The binder covers a largely acidic surface of a Henunavirus phage protein, made up of several strands, the neighbouring loops and one side of a helix.

Target sequence: MATAKRVNKWVNEIIVQEMTCNGWEDSCAELTWKDARATKKDYQENGVSARIVERRTLNPDYIVLMFNVVVINKKTKEKVIMNSSPLTFEEANTMLSKITPHTWRTRKLEIV

Starting binder: SERKRNQLFIRNFRRMLARLRAAAEARGSREALAMVEAYTRSLEQFERQPSPDMRATLVEQMRMMRFAILRLQ

Folding the sequences together gives this model.
């Protein structure tokens, strides 16, 4: 993708969870298992039921820009979004290429 | 108790702030320092008025700080 950064899409997280009335909830994120074990021990020594969960999650640095294909009437300034759901850059350009141009309308892509 | 859980949470959040600040200073990252400042203000708001929704927000901020630290290393 032209707008995507070169980073891994999925990253590993190490989370210490605490038991609440709603069940296990995230309490803190830790850099390492060593830190997570220390935090869990600290919680337990203070009477808080705790556990460690390791999970894969979407890398917040892995951003794929999505687009709307819009047509704007130059006279009235009315905007019409042509796509029913956000599109990738390639999909948006394909749709844009199929829209007939008019002198009093603008057709363009907008970032969602 | 909830008070003790909040105290432990606040301590852990402050520890992550300190880690991020250290990494940001070592790498000269103004963006990461701005994150430290913003999330410090968030913690102060939580300290004044703890709530489950605010705690959930701060948990997400702690996750973002972890990612920022790892990116800077």
């Amino acid at each position: 993708m032209a707008t995507a950064k070169r980073v891994n899409k999925w990253v590993n997280e190490i989370i210490v969870q605490e038991m609440t009335c709603n069940g296990w909830e995230d309490s803190c994120a830790e850099l390492t298992w060593k830190d997570a074990r220390a935090t869990k021990k600290d919680y337990q020594e203070n009477g808080v039921s705790a556990r460690i969960v390791e999970r894969r999650t979407l890398n917040p640095d892995y951003i794929v820009l999505m687009f709307n294909v819009v047509v704007i009437n130059k006279k009235t300034k009315e905007k019409v979004i042509m796509n029913s759901s956000p599109l990738t850059f390639e999909e948006a350009n394909t749709m844009l290429s199929k829209i007939t141009p008019h002198t009093w309308r603008t057709r363009k892509l907008e970032i969602v | 108790s909830e008070r003790k859980r909040n105290q432990l949470f606040i301590r852990n959040f402050r520890r992550m702030l300190a880690r991020l600040r250290a990494a940001a200073e070592a790498r000269g990252s103004r963006e990461a320092l701005a994150m430290v400042e913003a999330y410090t203000r968030s913690l102060e708001q939580f300290e004044r008025q703890p709530s489950p929704d605010m705690r959930a927000t701060l948990v997400e901020q702690m996750r973002m700080m972890r990612f920022a630290i790892l990116r800077l290393q």

The binder is a 73-residue miniprotein that meets this surface with helices 1 and 3. All structures and binding outcomes here are model predictions, not measurements. Each design is compared with the parent sequence, the best so far, which stays unchanged unless stated. Mutated residues belong to the binder, and the residues they contact belong to the target.

## Design 1

N12→M changes a helix 1 residue that touches C28 and hydrogen-bonds to Y43. In helix 3, M62→Q replaces a contact with C28, and R66→W removes an arginine bonded to the N12 and E30 backbone. The design ranks level with the parent. Tryptophan keeps the E30 bond and lies against V11, E13, A29 and L31, suggesting that another large side chain can serve here.

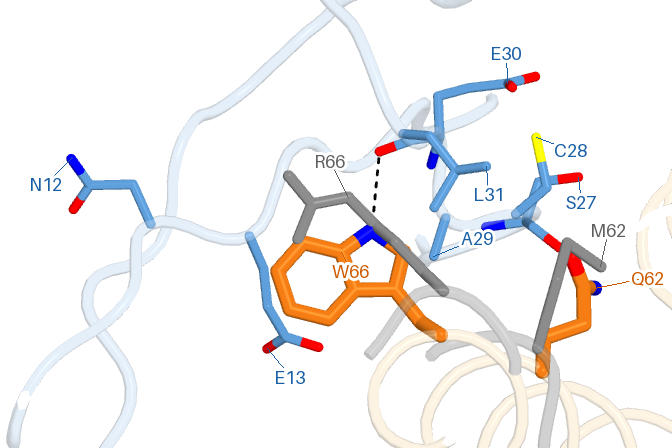
R66→W and M62→Q beside target S27–L31, with old side chains gray, new ones orange and target residues blue. Only one of the repeated predictions is pictured each time, with dashes for its possible hydrogen bonds; the description keeps to bonds found in a majority of the models.

## Design 2

N12→P and M62→N alter residues resting on C28, while F13→H changes a helix 1 position with no steady contact. By the model, this design is more likely to bind, and it becomes the parent sequence. Proline sits against C28 and T39, while histidine and asparagine hydrogen-bond to the backbone of S27 and A29, respectively. Satisfying this exposed strand backbone may help, though no mutation is isolated.

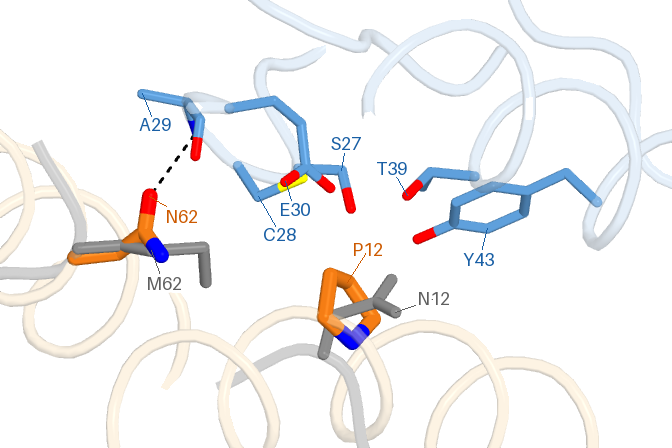
N12→P and M62→N near target C28, A29, T39 and Y43.

## Design 3

F9→Q replaces a helix 1 ring on S27. In helix 3, R63→Q removes a salt bridge to E13, and F67→W enlarges a ring touching V11, E13 and P60. The result ranks lower. Glutamine 9 bonds to the S27 backbone and tryptophan to E13, but these gains may not repay the loss of the ring at position 9.

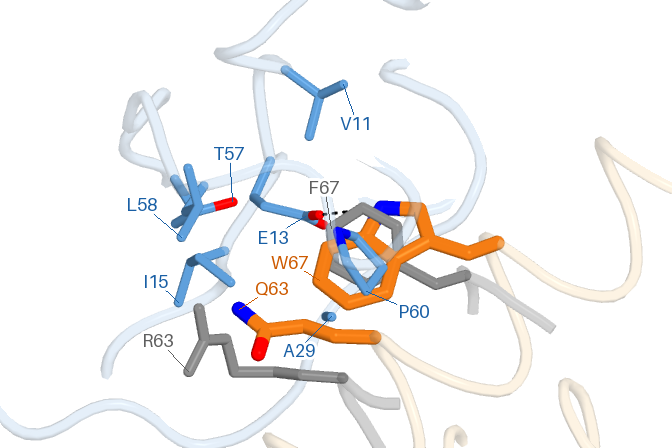
F67→W and R63→Q near target V11, E13 and P60.

## Design 4

R5→Y and R11→Y remove helix 1 salt bridges to E18 and D42, and R63→E reverses the charge facing E13. The model finds binding less likely. Tyrosine 5 still reaches E18, but tyrosine 11 only grazes D42. Glutamate pairs with target R55 yet sits near E13 and D26, so the combination probably matches this acidic surface poorly.

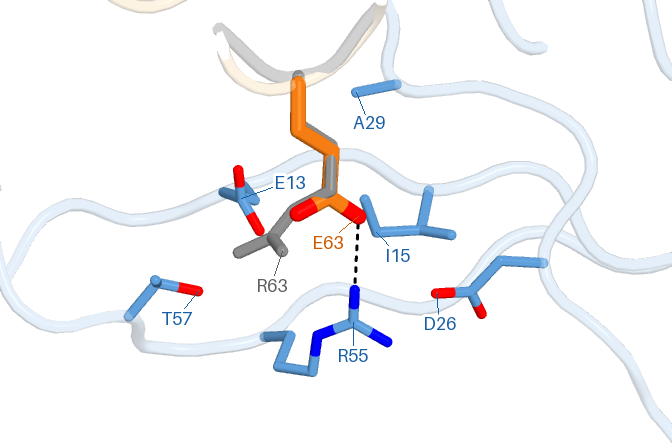
R63→E among target E13, D26 and R55.

## Design 5

In helix 1, K4→R alters a contact with N46, R5→K shortens a residue touching E18, M19 and V48, and F9→E replaces the ring on S27. This design ranks lower. Lysine retains only the E18 salt bridge. The new glutamate crowds E18, and binder R55 loses its bridges to E18 and E25, consistent with charge repulsion.

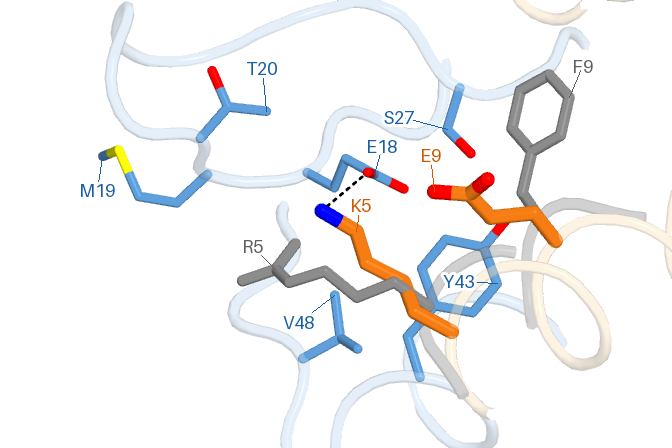
R5→K and F9→E near target E18, M19, S27 and V48.

## Design 6

F9→Y adds a hydroxyl to the ring on S27, and R19→M removes helix 1's salt bridge to D35. R55→D reverses a helix 3 charge paired with E18 and E25. Predicted binding becomes less likely. Tyrosine keeps S27 and methionine keeps L31, but aspartate makes no steady contact. Losing positive charge at both sites is a plausible cause.

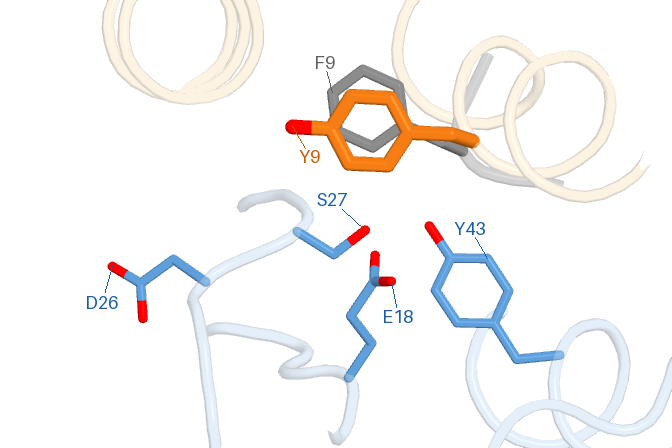
F9→Y near target E18, S27 and Y43.

## Design 7

K4→R changes the N46 contact, N62→M removes the bond to the A29 backbone, and M64→D alters a helix 3 residue without a steady partner. The rank is essentially unchanged. Arginine scarcely reaches N46, aspartate stays unengaged and methionine rests on C28, so the A29 bond appears dispensable.

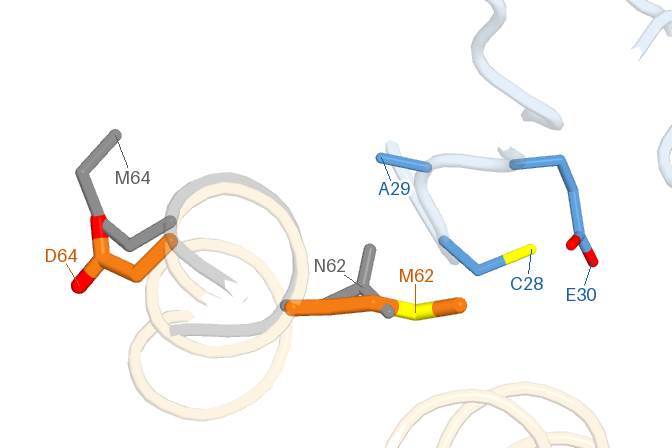
N62→M and M64→D, with target C28, A29 and E30.

## Design 8

R19→K changes the partner of L31 and D35, N62→K that of C28 and A29, and F67→Y the ring on V11, E13 and P60. The design ranks far lower. Lysine 19 keeps its partners, lysine 62 bonds to the S27 backbone, and tyrosine bonds to E13 but leaves V11. Binder H13 and V59 lose S27, so lysine 62 may disturb the packing along this strand.

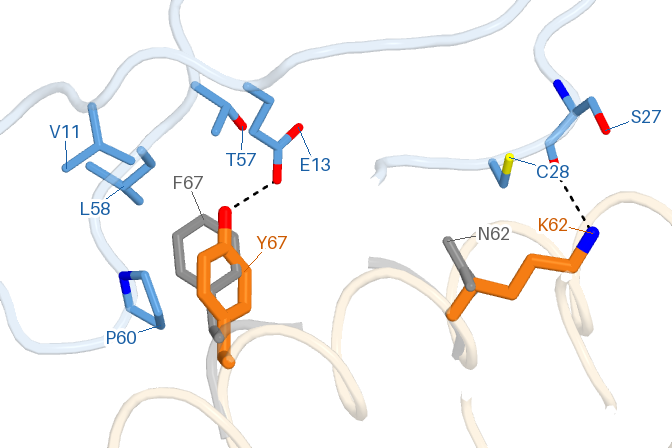
F67→Y and N62→K near target V11, E13, S27 and C28.

## Design 9

L8→K puts a charge in helix 1 where leucine lies against D42, Y43 and N46. In helix 3, I69→V trims a contact with L31, and R71→Q removes the salt bridge to D61. Binding is much less likely, by the model. Valine keeps L31, but glutamine hardly reaches D61. Lysine leaves D42 while gaining V48, and a charge probably suits its Y43 and V48 surroundings poorly.

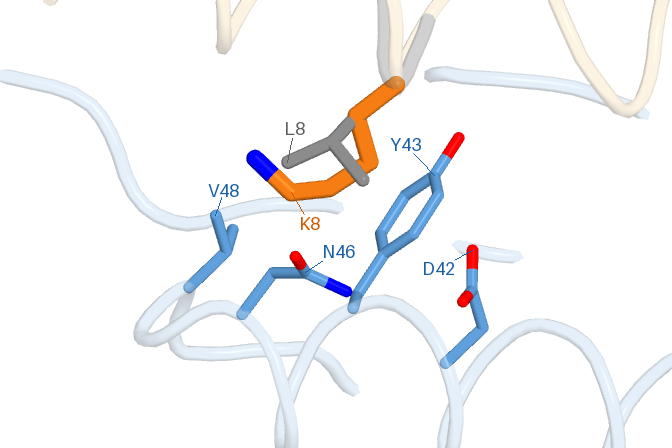
L8→K beside target D42, Y43, N46 and V48, with the old binder laid onto the new pose.

## Design 10

R63→A removes the E13 salt bridge, F67→Y modifies the ring on V11, E13 and P60, and I69→V shortens the L31 contact. The design ranks about the same. Alanine makes little contact, valine keeps L31, and tyrosine hydrogen-bonds to N59 and D61. Either the E13 bridge matters little or these new bonds offset its loss.

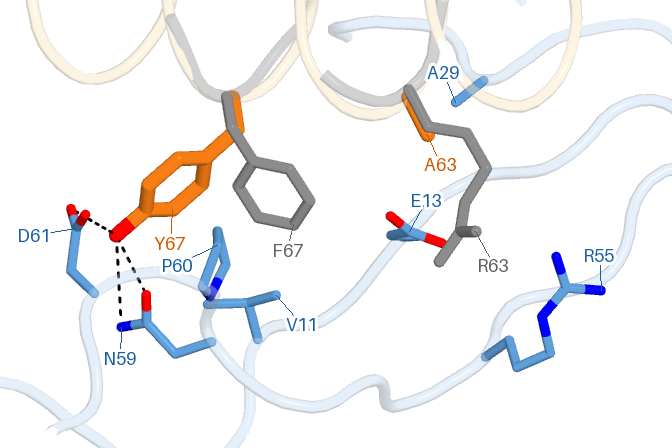
F67→Y and R63→A near target E13, N59, P60 and D61.

## Design 11

R66→S removes contacts with N12 and A29–L31, I69→R changes a residue on L31, and R71→M removes the D61 salt bridge. The model ranks this design lower. The binder shifts, serine has no steady partner and methionine only brushes D61. Although arginine 69 reaches L31, binder L70 loses it, suggesting that the end of helix 3 is less well anchored.

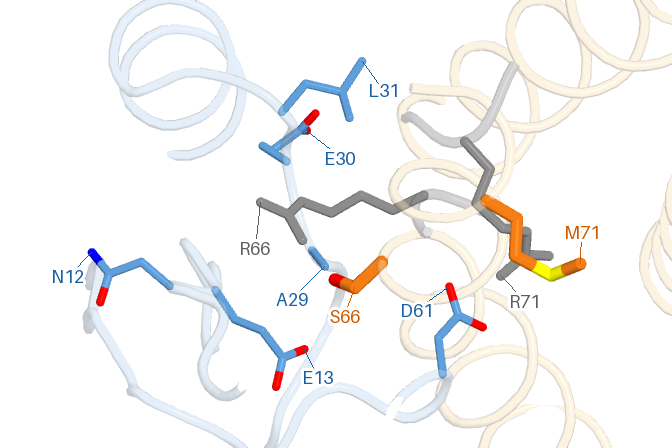
R66→S and R71→M near target E30, L31 and D61.

## Design 12

A38→R changes a helix 2 residue with no steady contact. N62→M alters the partner of C28 and A29, and F67→R replaces the ring on V11, E13 and P60. By the model, binding is about as likely as before. Arginine 38 stays unengaged and methionine keeps C28. Arginine 67 touches P60 and pairs with E13, so this position apparently needs no ring.

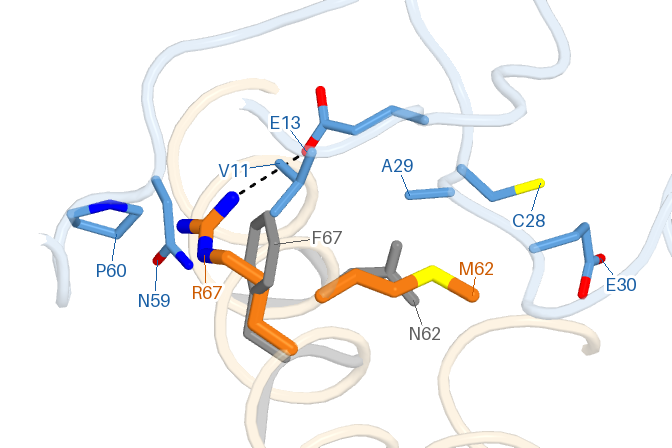
F67→R and N62→M near target E13, C28 and P60.

## Design 13

P12→Y enlarges the residue on C28 and T39, R19→N shortens the one reaching L31 and D35, and R63→K changes the partner of E13. This combination ranks far lower. Tyrosine bonds to A29 and E30 but leaves T39, lysine pairs with D26, and asparagine loses its partners. Bulk at position 12 and lost reach at 19 may both contribute.

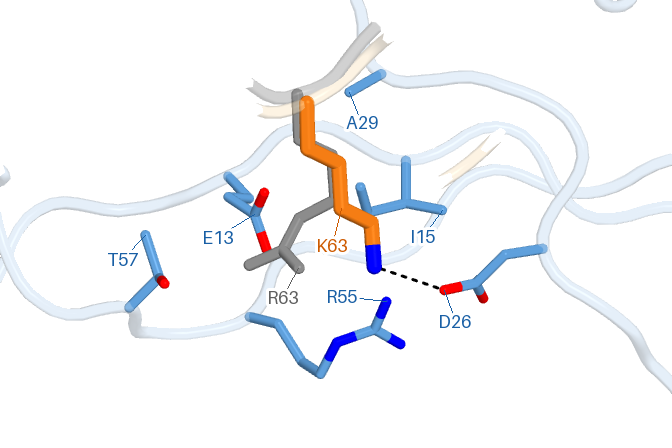
R63→K near target E13, D26 and R55.

## Design 14

F9→L replaces the ring on S27, P12→Q changes the contact with C28 and T39, and F67→Y modifies the ring beside P60. The design is less likely to bind, by the model. Leucine nearly loses S27, while glutamine adds Y43. Tyrosine bonds to N59 and D61 as in design 10, which held its rank, so the helix 1 mutations are the likelier cause.

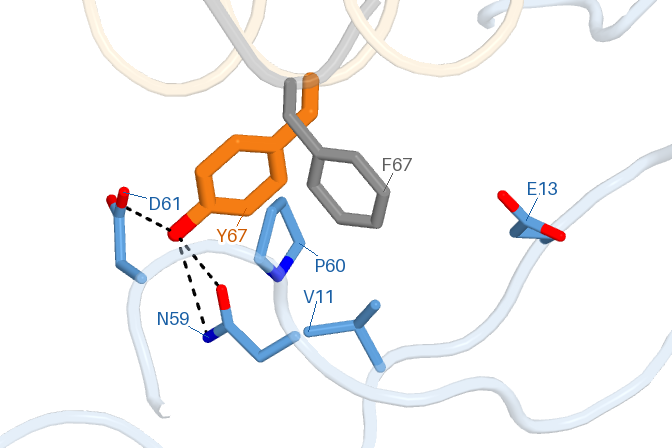
F67→Y near target N59, P60 and D61.

## Design 15

In helix 3, V59→T makes the contact with D26 and S27 polar, N62→L replaces the partner of C28 and A29, and R63→H alters that of E13. The rank falls sharply. Threonine bonds to the S27 backbone and histidine to E13, but leucine has no steady contact. The binder also moves, suggesting that this stretch helps set its position.

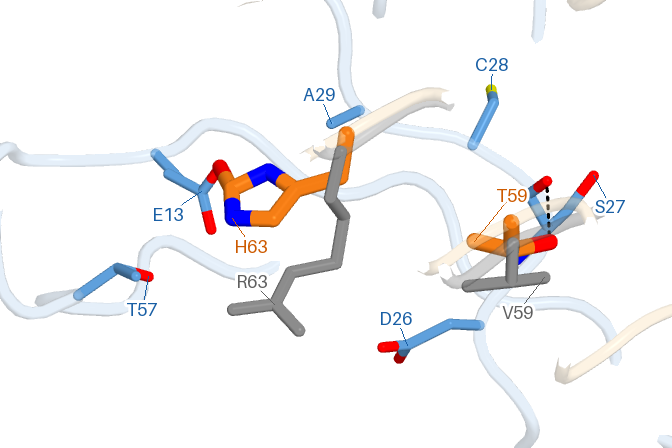
R63→H and V59→T near target E13, D26 and S27, with the old binder laid onto the new pose.

## Design 16

R55→H removes salt bridges to E18 and E25, N62→T changes the residue on C28 and A29, and F67→R replaces the ring beside P60. This design ranks alongside the parent. Histidine makes little contact, threonine preserves the A29 backbone bond, and arginine touches P60. The bridges from position 55 therefore seem nonessential.

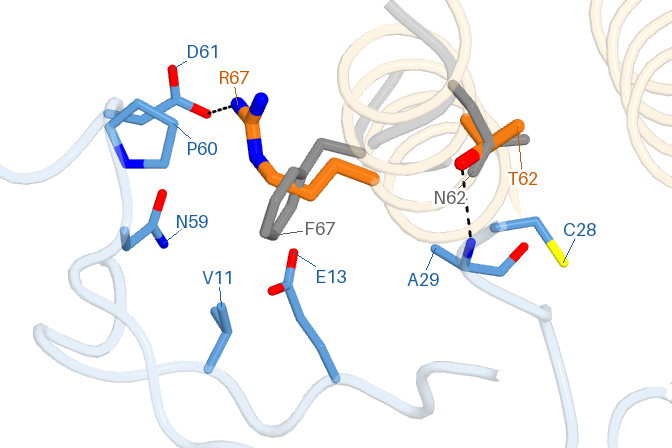
F67→R and N62→T near target C28, A29 and P60.

## Design 17

K4→L replaces a lysine that touches and hydrogen-bonds to N46. A38→R in helix 2 and M65→V in helix 3 change residues without steady contacts. The design ranks higher and becomes the parent sequence. Leucine rests on N46 without the bond, and the other new residues remain unengaged. The contacts do not explain the gain.

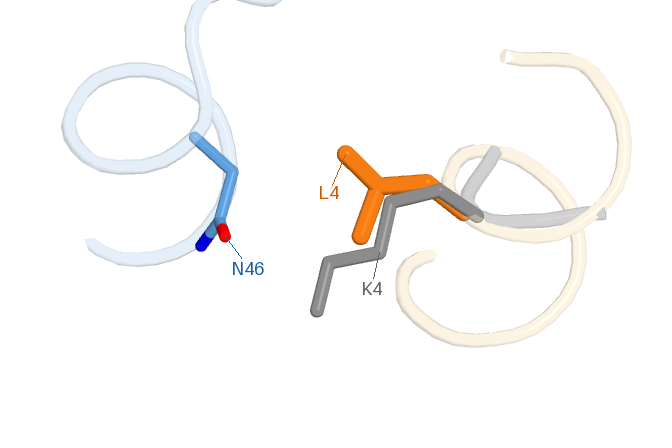
K4→L beside target N46.

## Design 18

F9→L replaces the ring on S27, R38→A restores alanine away from the interface, and N62→Q lengthens the partner of C28 and A29. The model judges binding less likely. Leucine and glutamine keep those partners, but binder L4 loses N46 and L8 loses D42. A smaller side chain at position 9 may seat helix 1 less well.

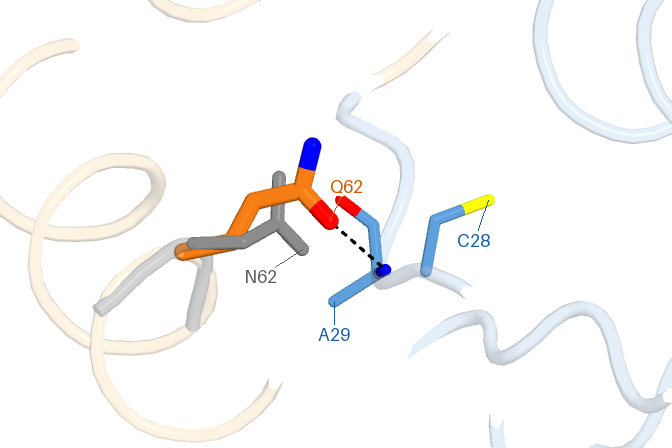
N62→Q beside target C28 and A29.

## Final design

Design 17 is the best overall and ranks far higher than the start, with a confidently predicted interface. It carries K4→L, N12→P, F13→H, A38→R, M62→N and M65→V.

Final binder: SERLRNQLFIRPHRRMLARLRAAAEARGSREALAMVERYTRSLEQFERQPSPDMRATLVEQNRMVRFAILRLQ

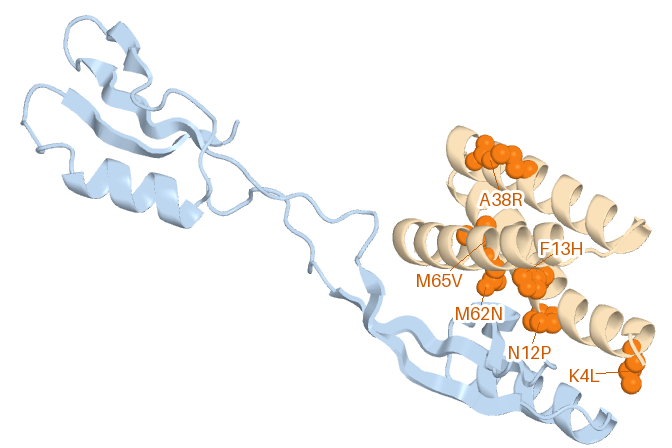
The final complex, with the target pale blue, the binder pale orange and side chains that differ from the start as orange spheres.

## What the predictions favor

Because mutations came in groups, these preferences are inferences. On helix 1, the predictions favor leucine at 8 against target Y43 and phenylalanine at 9 against S27; every design replacing either ranks lower. Binder P12 and H13 suit the surface around target S27 and C28. Arginines at 5, 11, 15 and 19 meet target E18, D42, E30 and D35, respectively.

On helix 3, they favor valine at 59, a large side chain at 66, nonpolar residues at 69 and 70 against target L31, and arginine at 71 opposite target D61. Position 62 accepts asparagine, threonine or methionine, and 67 accepts phenylalanine, arginine or sometimes tyrosine. The salt bridges from binder 55 and 63 can each be lost without a clear cost.

The changes to avoid are acidic residues facing the target's carboxylates, lysine at binder 8 or 62, tyrosine at 12, and short side chains at 19 or 66.